User: The target is the bacterial ribosomal silencing factor RsfS: MEPTQKAIYAAQAASDGKAENVVVLDVDDISNVTHYYVIFTGLSTTHLRALAKQLEDKMREGGDKPTRIDGTHSANWVVYDYGSVVIHGMLEETRKHYDLERLWGDAPRVDWENIA

The starting nanobody, numbered sequentially along the chain, is: QVQLQESGGGLVQAGGSLRLSCAASGRTISNYIVGWFRQAPGKEREFVAAIRGIGGHSNYADSVKGRFTISRDNAKNTVYLQMNSLKPEDTAVYYCAAVDLGGSWEGSGYWGQGTQVTVSS

The two are predicted to dock like this:
Amino acid sequence: MEPTQKAIYAAQAASDGKAENVVVLDVDDISNVTHYYVIFTGLSTTHLRALAKQLEDKMREGGDKPTRIDGTHSANWVVYDYGSVVIHGMLEETRKHYDLERLWGDAPRVDWENIA
Amino acid sequence: QVQLQESGGGLVQAGGSLRLSCAASGRTISNYIVGWFRQAPGKEREFVAAIRGIGGHSNYADSVKGRFTISRDNAKNTVYLQMNSLKPEDTAVYYCAAVDLGGSWEGSGYWGQGTQVTVSS
């Protein structure tokens, strides 16, 4: 998939799996490593593990595989590296504590919900 | 491989200042997110501050906002934590950690050995 399509597909998959506060950040102009961050909140470590499976399945249907998945052991913060898209699934307390959205506060947000 | 070495810790009176350094070797960390963490005796390790790669955007724990400043010098492959208006509750071992954009600090992050900061009342 193209990077934008990949990011939107990942956000939709997370939302379909009942992840909370799904955000897509366009970091293409400020990162030389990736184009999009997708950030979402899971309700529990069990939910984050289920979201991980659902996300991997949906991305595979689109023809994509992650180059790396990090943090699956504890499952309070899981990172999916799809190259042009990096996806962060976190518990609410982890997301608030590290506040990646503030670190990338100059990045435009993608209105992924209105792109069918 | 990335190796991180903290320095600049020590004993200081309340109200004083210290500047910690986190020097990286083995690989350039200019695109890494670098964080400072601390662990006081009998407490869990807590987040203090983080800075992203190019662009210099940073984030702070509420307990240190306005007193601590994180910065980086990519030419020296080094990240700094300027700690002002120090309080006894800032006493801890301070660790730096670096992670690339595809990882988390708890997962694939690189960690230093720590430097002791002691703030006397």

Model: All structures and outcomes here are computed predictions, untested by experiment.

User: Binder Gly103, in CDR3, grazes target Arg68, Asp70, Val79 and His88. How is G103T expected to affect binding?

Model: It is likely impaired relative to the start, so Gly103 stays. No reliable pose emerges, but a branched side chain may crowd these target strands.

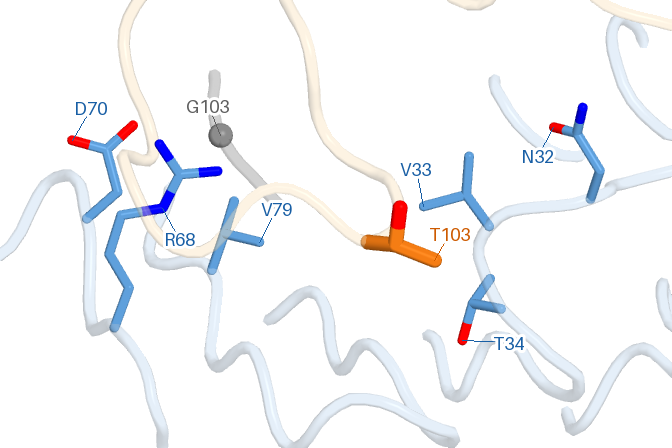
G103T laid onto the earlier pose near target Arg68, Asp70 and Val79, with old side chains gray, new ones orange and target residues blue. Dashes in these pictures mark polar contacts in a single prediction; only those that persist from model to model count as bonds in the text.

User: In CDR2, binder Arg52 hydrogen-bonds to target Leu103's backbone, rests on Trp104 and salt-bridges Asp106, while binder Asn59 contacts target Tyr98's backbone and Leu103. In CDR3, Leu101 touches target Val33 and Tyr37. Would R52K, N59I and L101P be worth keeping?

Model: No, predicted binding declines, and the variant cannot be placed confidently. Lysine may not reproduce arginine's bonding, or proline may distort CDR3, but no substitution is isolated.

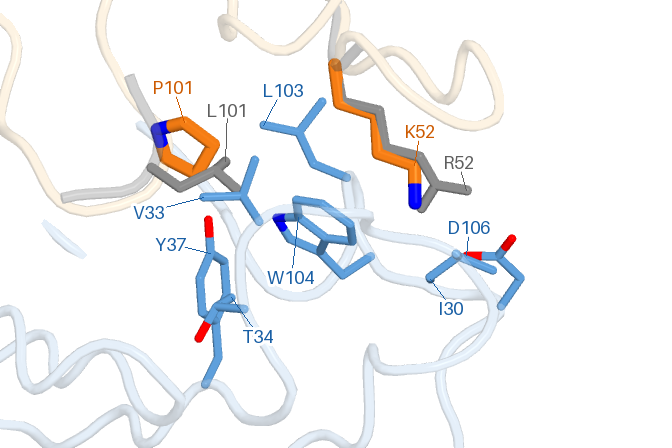
L101P and R52K laid onto the earlier pose near target Val33, Tyr37, Trp104 and Asp106.

User: Back at binder Gly103, beside target Arg68 and Asp70, does G103D impair binding?

Model: Yes, modelled binding suffers, with no dependable pose. Neutral threonine also fares worse, so limited room or a need for glycine's flexibility seems likelier than charge alone.

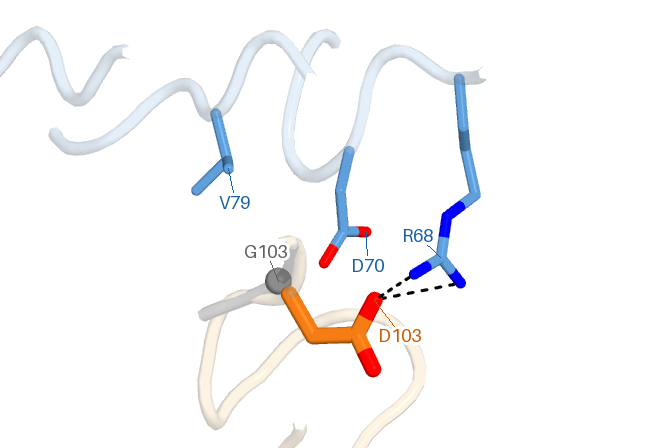
G103D with target Arg68, Asp70 and Val79.

User: In CDR2, binder His57 hydrogen-bonds to the backbone of target Arg102 and Leu103, and binder Ser58 brushes both. Would H57I with S58L make the binder better?

Model: Probably not; the prediction looks worse and the pose is uncertain. Isoleucine's side chain cannot replace histidine's hydrogen bonds, though the bulkier leucine could also be responsible.

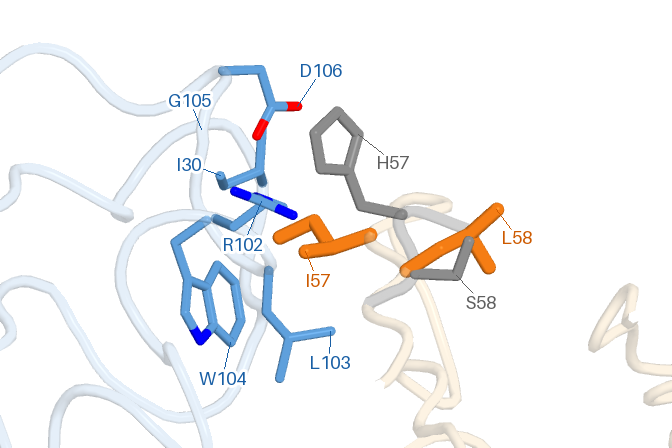
H57I and S58L laid onto the earlier pose near target Arg102, Leu103 and Asp106.

User: Binder Leu101 lies against target Val33 and Tyr37. What is the expected outcome of L101T?

Model: Binding is likely comparable, and Leu101 stays. Threonine keeps the contact with target Val33 but loses Tyr37. Elsewhere, binder Ile33 settles against target Leu103, and binder Asn31 leaves target Val33. Leucine's extra bulk apparently contributes little in this design.

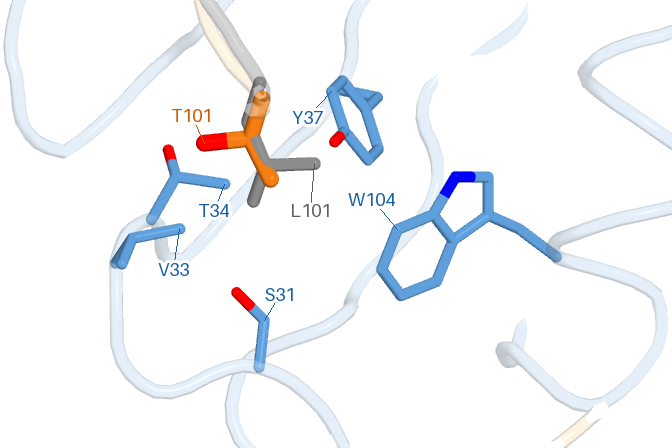
L101T with target Val33, Thr34 and Tyr37.

User: Binder Leu101 touches target Val33 and Tyr37, while Gly103 and Gly107 skim target Asp70. Would L101D, G103K and G107R be worth adopting?

Model: No, computed binding falls, without a trustworthy pose. Replacing Gly103 may be enough to explain it, although an acid among hydrophobic neighbours or bulk at 107 could contribute.

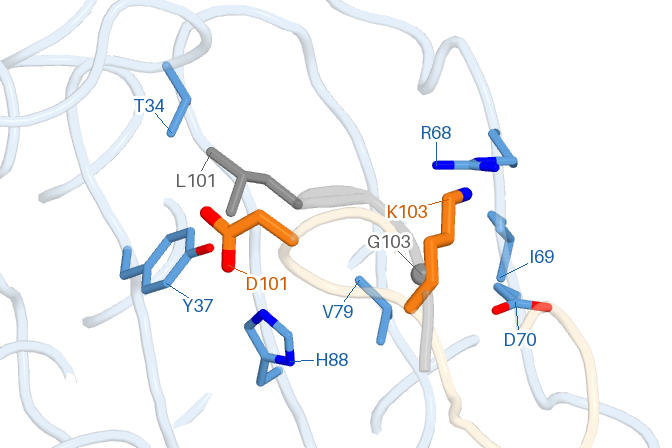
L101D and G103K laid onto the earlier pose near target Tyr37, Arg68, Asp70 and His88.

User: Binder Ser58 lightly touches target Arg102 and Leu103. Binder Ser104, in CDR3, rests on target Trp77 and bonds to Asp70 through its backbone. Do S58F and S104G impair binding?

Model: Yes, binding is predicted to weaken, and no convincing pose is found. Glycine might loosen CDR3, or phenylalanine might crowd the target helix; the effects cannot be separated.

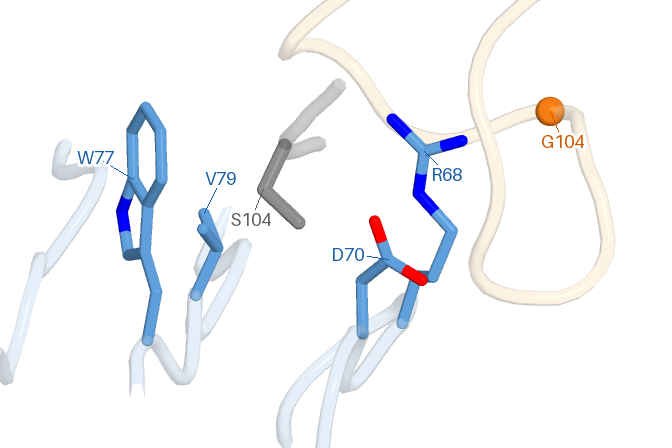
S104G laid onto the earlier pose near target Asp70 and Trp77.

User: Binder Ile33, in CDR1, just reaches target Leu100, Leu103 and Trp104. Would I33N improve the binder?

Model: Probably not; it looks worse in the prediction, and its placement is unclear. Those neighbours are hydrophobic, so an amide may shed water there without finding hydrogen-bond partners.

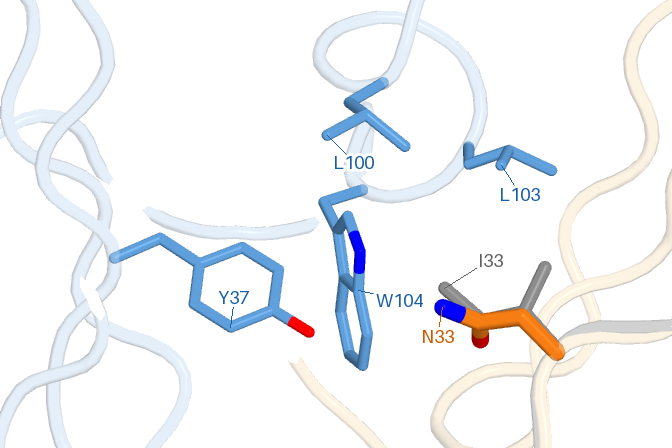
I33N laid onto the earlier pose near target Leu100, Leu103 and Trp104.

User: Binder Ile54, in CDR2, grazes target Ile30. What is expected of I54R?

Model: Binding is likely improved, making this the best design so far. Arg54 lies against target Asn32, and a long polar side chain may suit this loop, which also carries Asp29. Binder Ile33 and Arg52 gain packing on target Leu103, while binder His57 loses some, and Leu101 leaves target Tyr37.

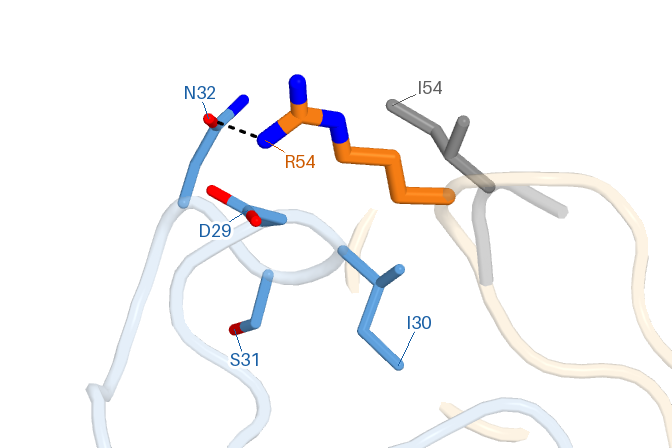
I54R with target Asp29, Ile30, Ser31 and Asn32.

User: Binder Ile33 and Asn59 now touch target Leu103, and Asn59 also contacts target Arg102 and Asp99's backbone. Binder Gly102, in CDR3, bonds through its backbone to target Arg68. Would I33V, N59Q and G102R be worth adding?

Model: Yes, predicted binding improves, and all three carry forward. Binder Arg102 salt-bridges target Asp81 and hydrogen-bonds to the backbone of target Val33 and Gly83. Binder Val33 and Gln59 keep the packing, and Leu101 gains contacts with target Tyr37 and His88, though binder Asp100 loses its salt bridge to target Arg68. The new charge pair is a plausible cause, but it is not isolated.

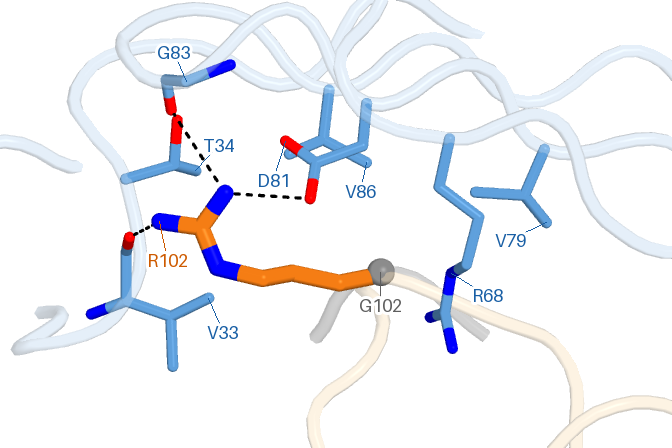
G102R with target Val33, Arg68, Asp81 and Gly83.

User: Binder Leu101 now nestles among target Tyr37, Trp77, His88, Leu100 and Trp104, and binder Arg102 pairs with target Asp81. Do L101I and R102Y impair binding?

Model: Yes, the predicted loss is large, and no credible pose remains. Tyrosine cannot form the salt bridge, and isoleucine's branching near the backbone may fit the pocket poorly. Either could matter.

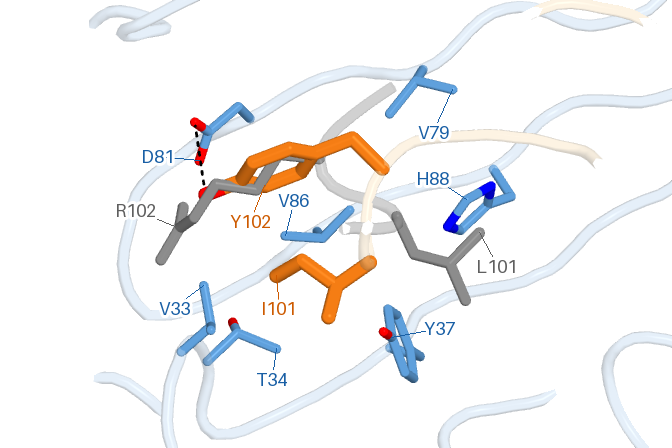
L101I and R102Y with target Tyr37, Asp81 and His88.

User: Binder Gln59 rests on target Arg102 and Leu103, while binder Arg102 engages target Asp81, Val33 and Gly83. Would Q59V with R102K make the binder better?

Model: Probably not; predicted binding looks unchanged, so neither is kept. Valine preserves the packing. Lysine loses the bond to target Gly83 but retains the salt bridge and touches target Val86, suggesting that either long, positive side chain serves.

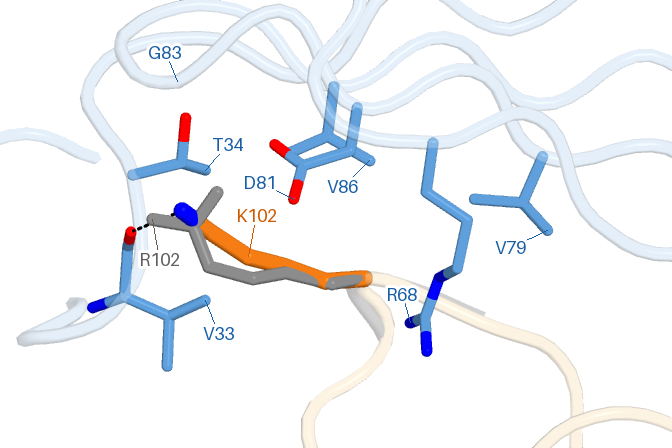
R102K with target Val33, Asp81, Gly83 and Val86.

User: Binder His57 now leans on target Leu103. How is H57K expected to compare with the best design so far?

Model: It is likely comparable, and His57 stays. Lysine touches target Leu103 and Asp106 without forming a salt bridge, which may be why its charge adds nothing evident.

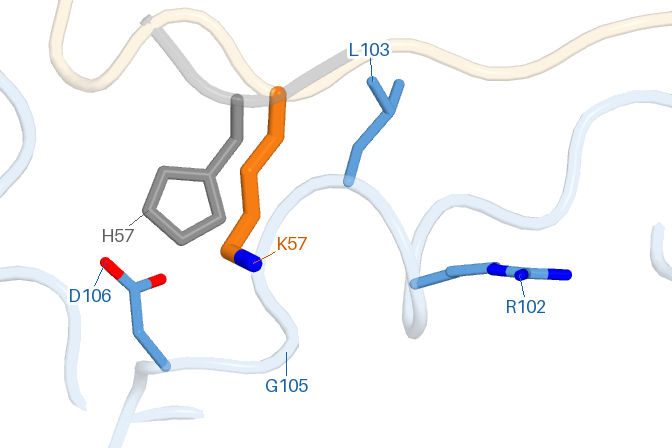
H57K with target Arg102, Leu103 and Asp106.

User: Binder Ser58 brushes target Leu103, and binder Leu101 occupies the pocket of target Tyr37, Trp77, His88, Leu100 and Trp104. Would S58T and L101F be worth keeping?

Model: Yes, modelled binding improves, and both join the best design so far. Phe101 keeps leucine's neighbours and its backbone bond to target His88, while Thr58 remains peripheral. Binder Glu106 gains contacts with target Thr72 and His73, and binder Arg102 loses its bond to target Arg68. A ring may fill this largely aromatic pocket better, though threonine could contribute.

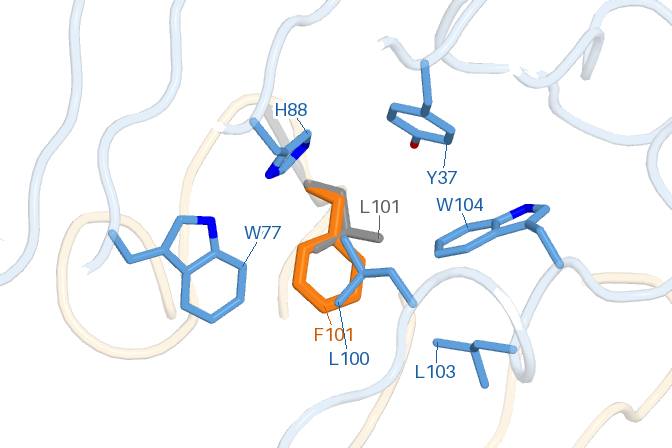
L101F with target Tyr37, Trp77, His88, Leu100 and Trp104.

User: Binder Arg54 now touches target Ile30 and bonds to Asp29's backbone. Binder Ser108, in CDR3, hydrogen-bonds to target Arg68 and Asp70. Do R54K and S108A impair binding?

Model: No, predicted binding improves, and both are carried forward. Lys54 stays against target Ile30 and Ala108 only skims its neighbours, so both give up hydrogen bonds, while binder Glu106 gains one to target His73. These contacts do not readily explain the gain.

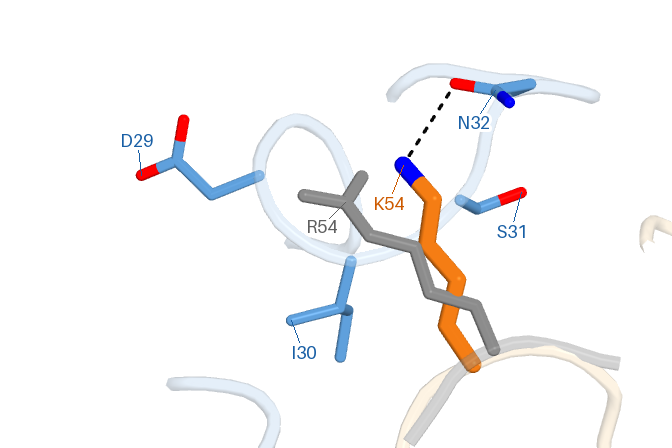
R54K with target Asp29, Ile30 and Asn32.

User: Binder Val33 lightly touches target Leu103 and Trp104, and binder Gly103 grazes target Asp70, Val79 and His88. Would V33I with G103R make the binder better?

Model: Probably not; the prediction is far worse, and neither is kept. Binder Ile33 packs against target Leu103 and Trp104. Binder Arg103 salt-bridges target Asp70 but presses against the like-charged Arg68. CDR3 also loses backbone bonds to target Tyr37 and Asp70, and Phe101 leaves target Trp77. Since earlier designs tolerate isoleucine at 33, the likelier cause is arginine displacing the loop.

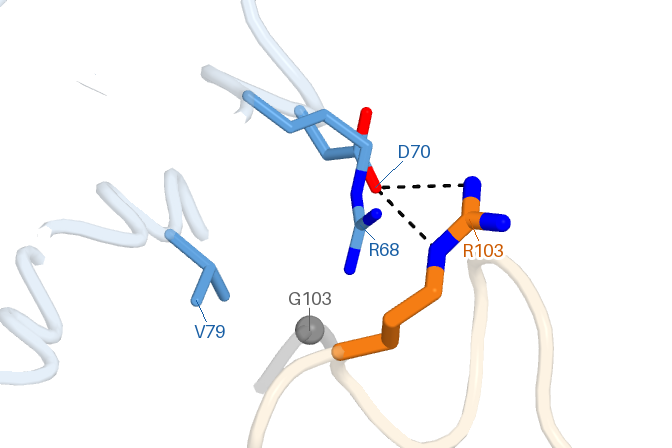
G103R with target Arg68, Asp70 and Val79.

User: Which design is best overall?

Model: The one carrying I33V, I54K, S58T, N59Q, L101F, G102R and S108A. It is predicted to bind far better than the start, with moderate confidence in its interface: QVQLQESGGGLVQAGGSLRLSCAASGRTISNYVVGWFRQAPGKEREFVAAIRGKGGHTQYADSVKGRFTISRDNAKNTVYLQMNSLKPEDTAVYYCAAVDFRGSWEGAGYWGQGTQVTVSS

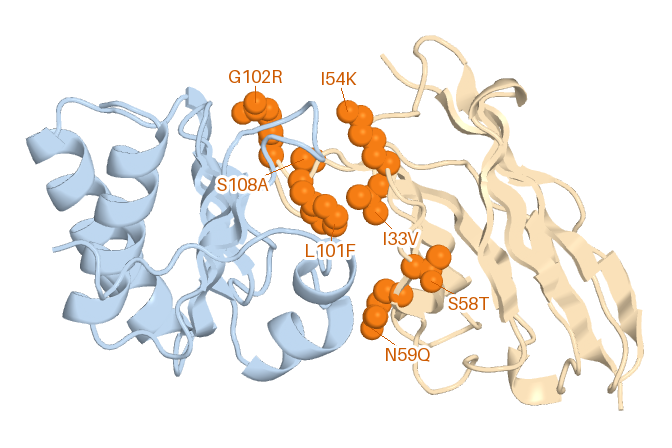
The final complex, with the target pale blue, the binder pale orange and side chains that differ from the start as orange spheres.

User: What does this target want from a binder?

Model: The predictions favor a CDR3 lying close against the target's strands. They prefer phenylalanine at binder 101, among target Tyr37, Trp77 and His88, then arginine or lysine at 102 to pair with target Asp81, and glycine at 103. Binder Ser104 bonds to target Asp70, and Glu106 to target His73. Binder Trp105 and the framework's Phe37 and Phe47 gather around target Tyr98, although Trp105, Glu106 and these phenylalanines are never varied.

Near target Leu103 and Trp104, the predictions favor valine or isoleucine at binder 33, with Arg52 reaching target Asp106. Binder 57 accepts histidine or lysine, and 59 glutamine or valine. At binder 54, a long, basic side chain suits the loop around target Ile30.

They disfavor asparagine at binder 33 and every replacement tried for Gly103, even one that forms a salt bridge. Proline, aspartate or isoleucine at 101, tyrosine at 102 and large hydrophobic residues at 58 also warrant caution, though each appears only alongside other substitutions.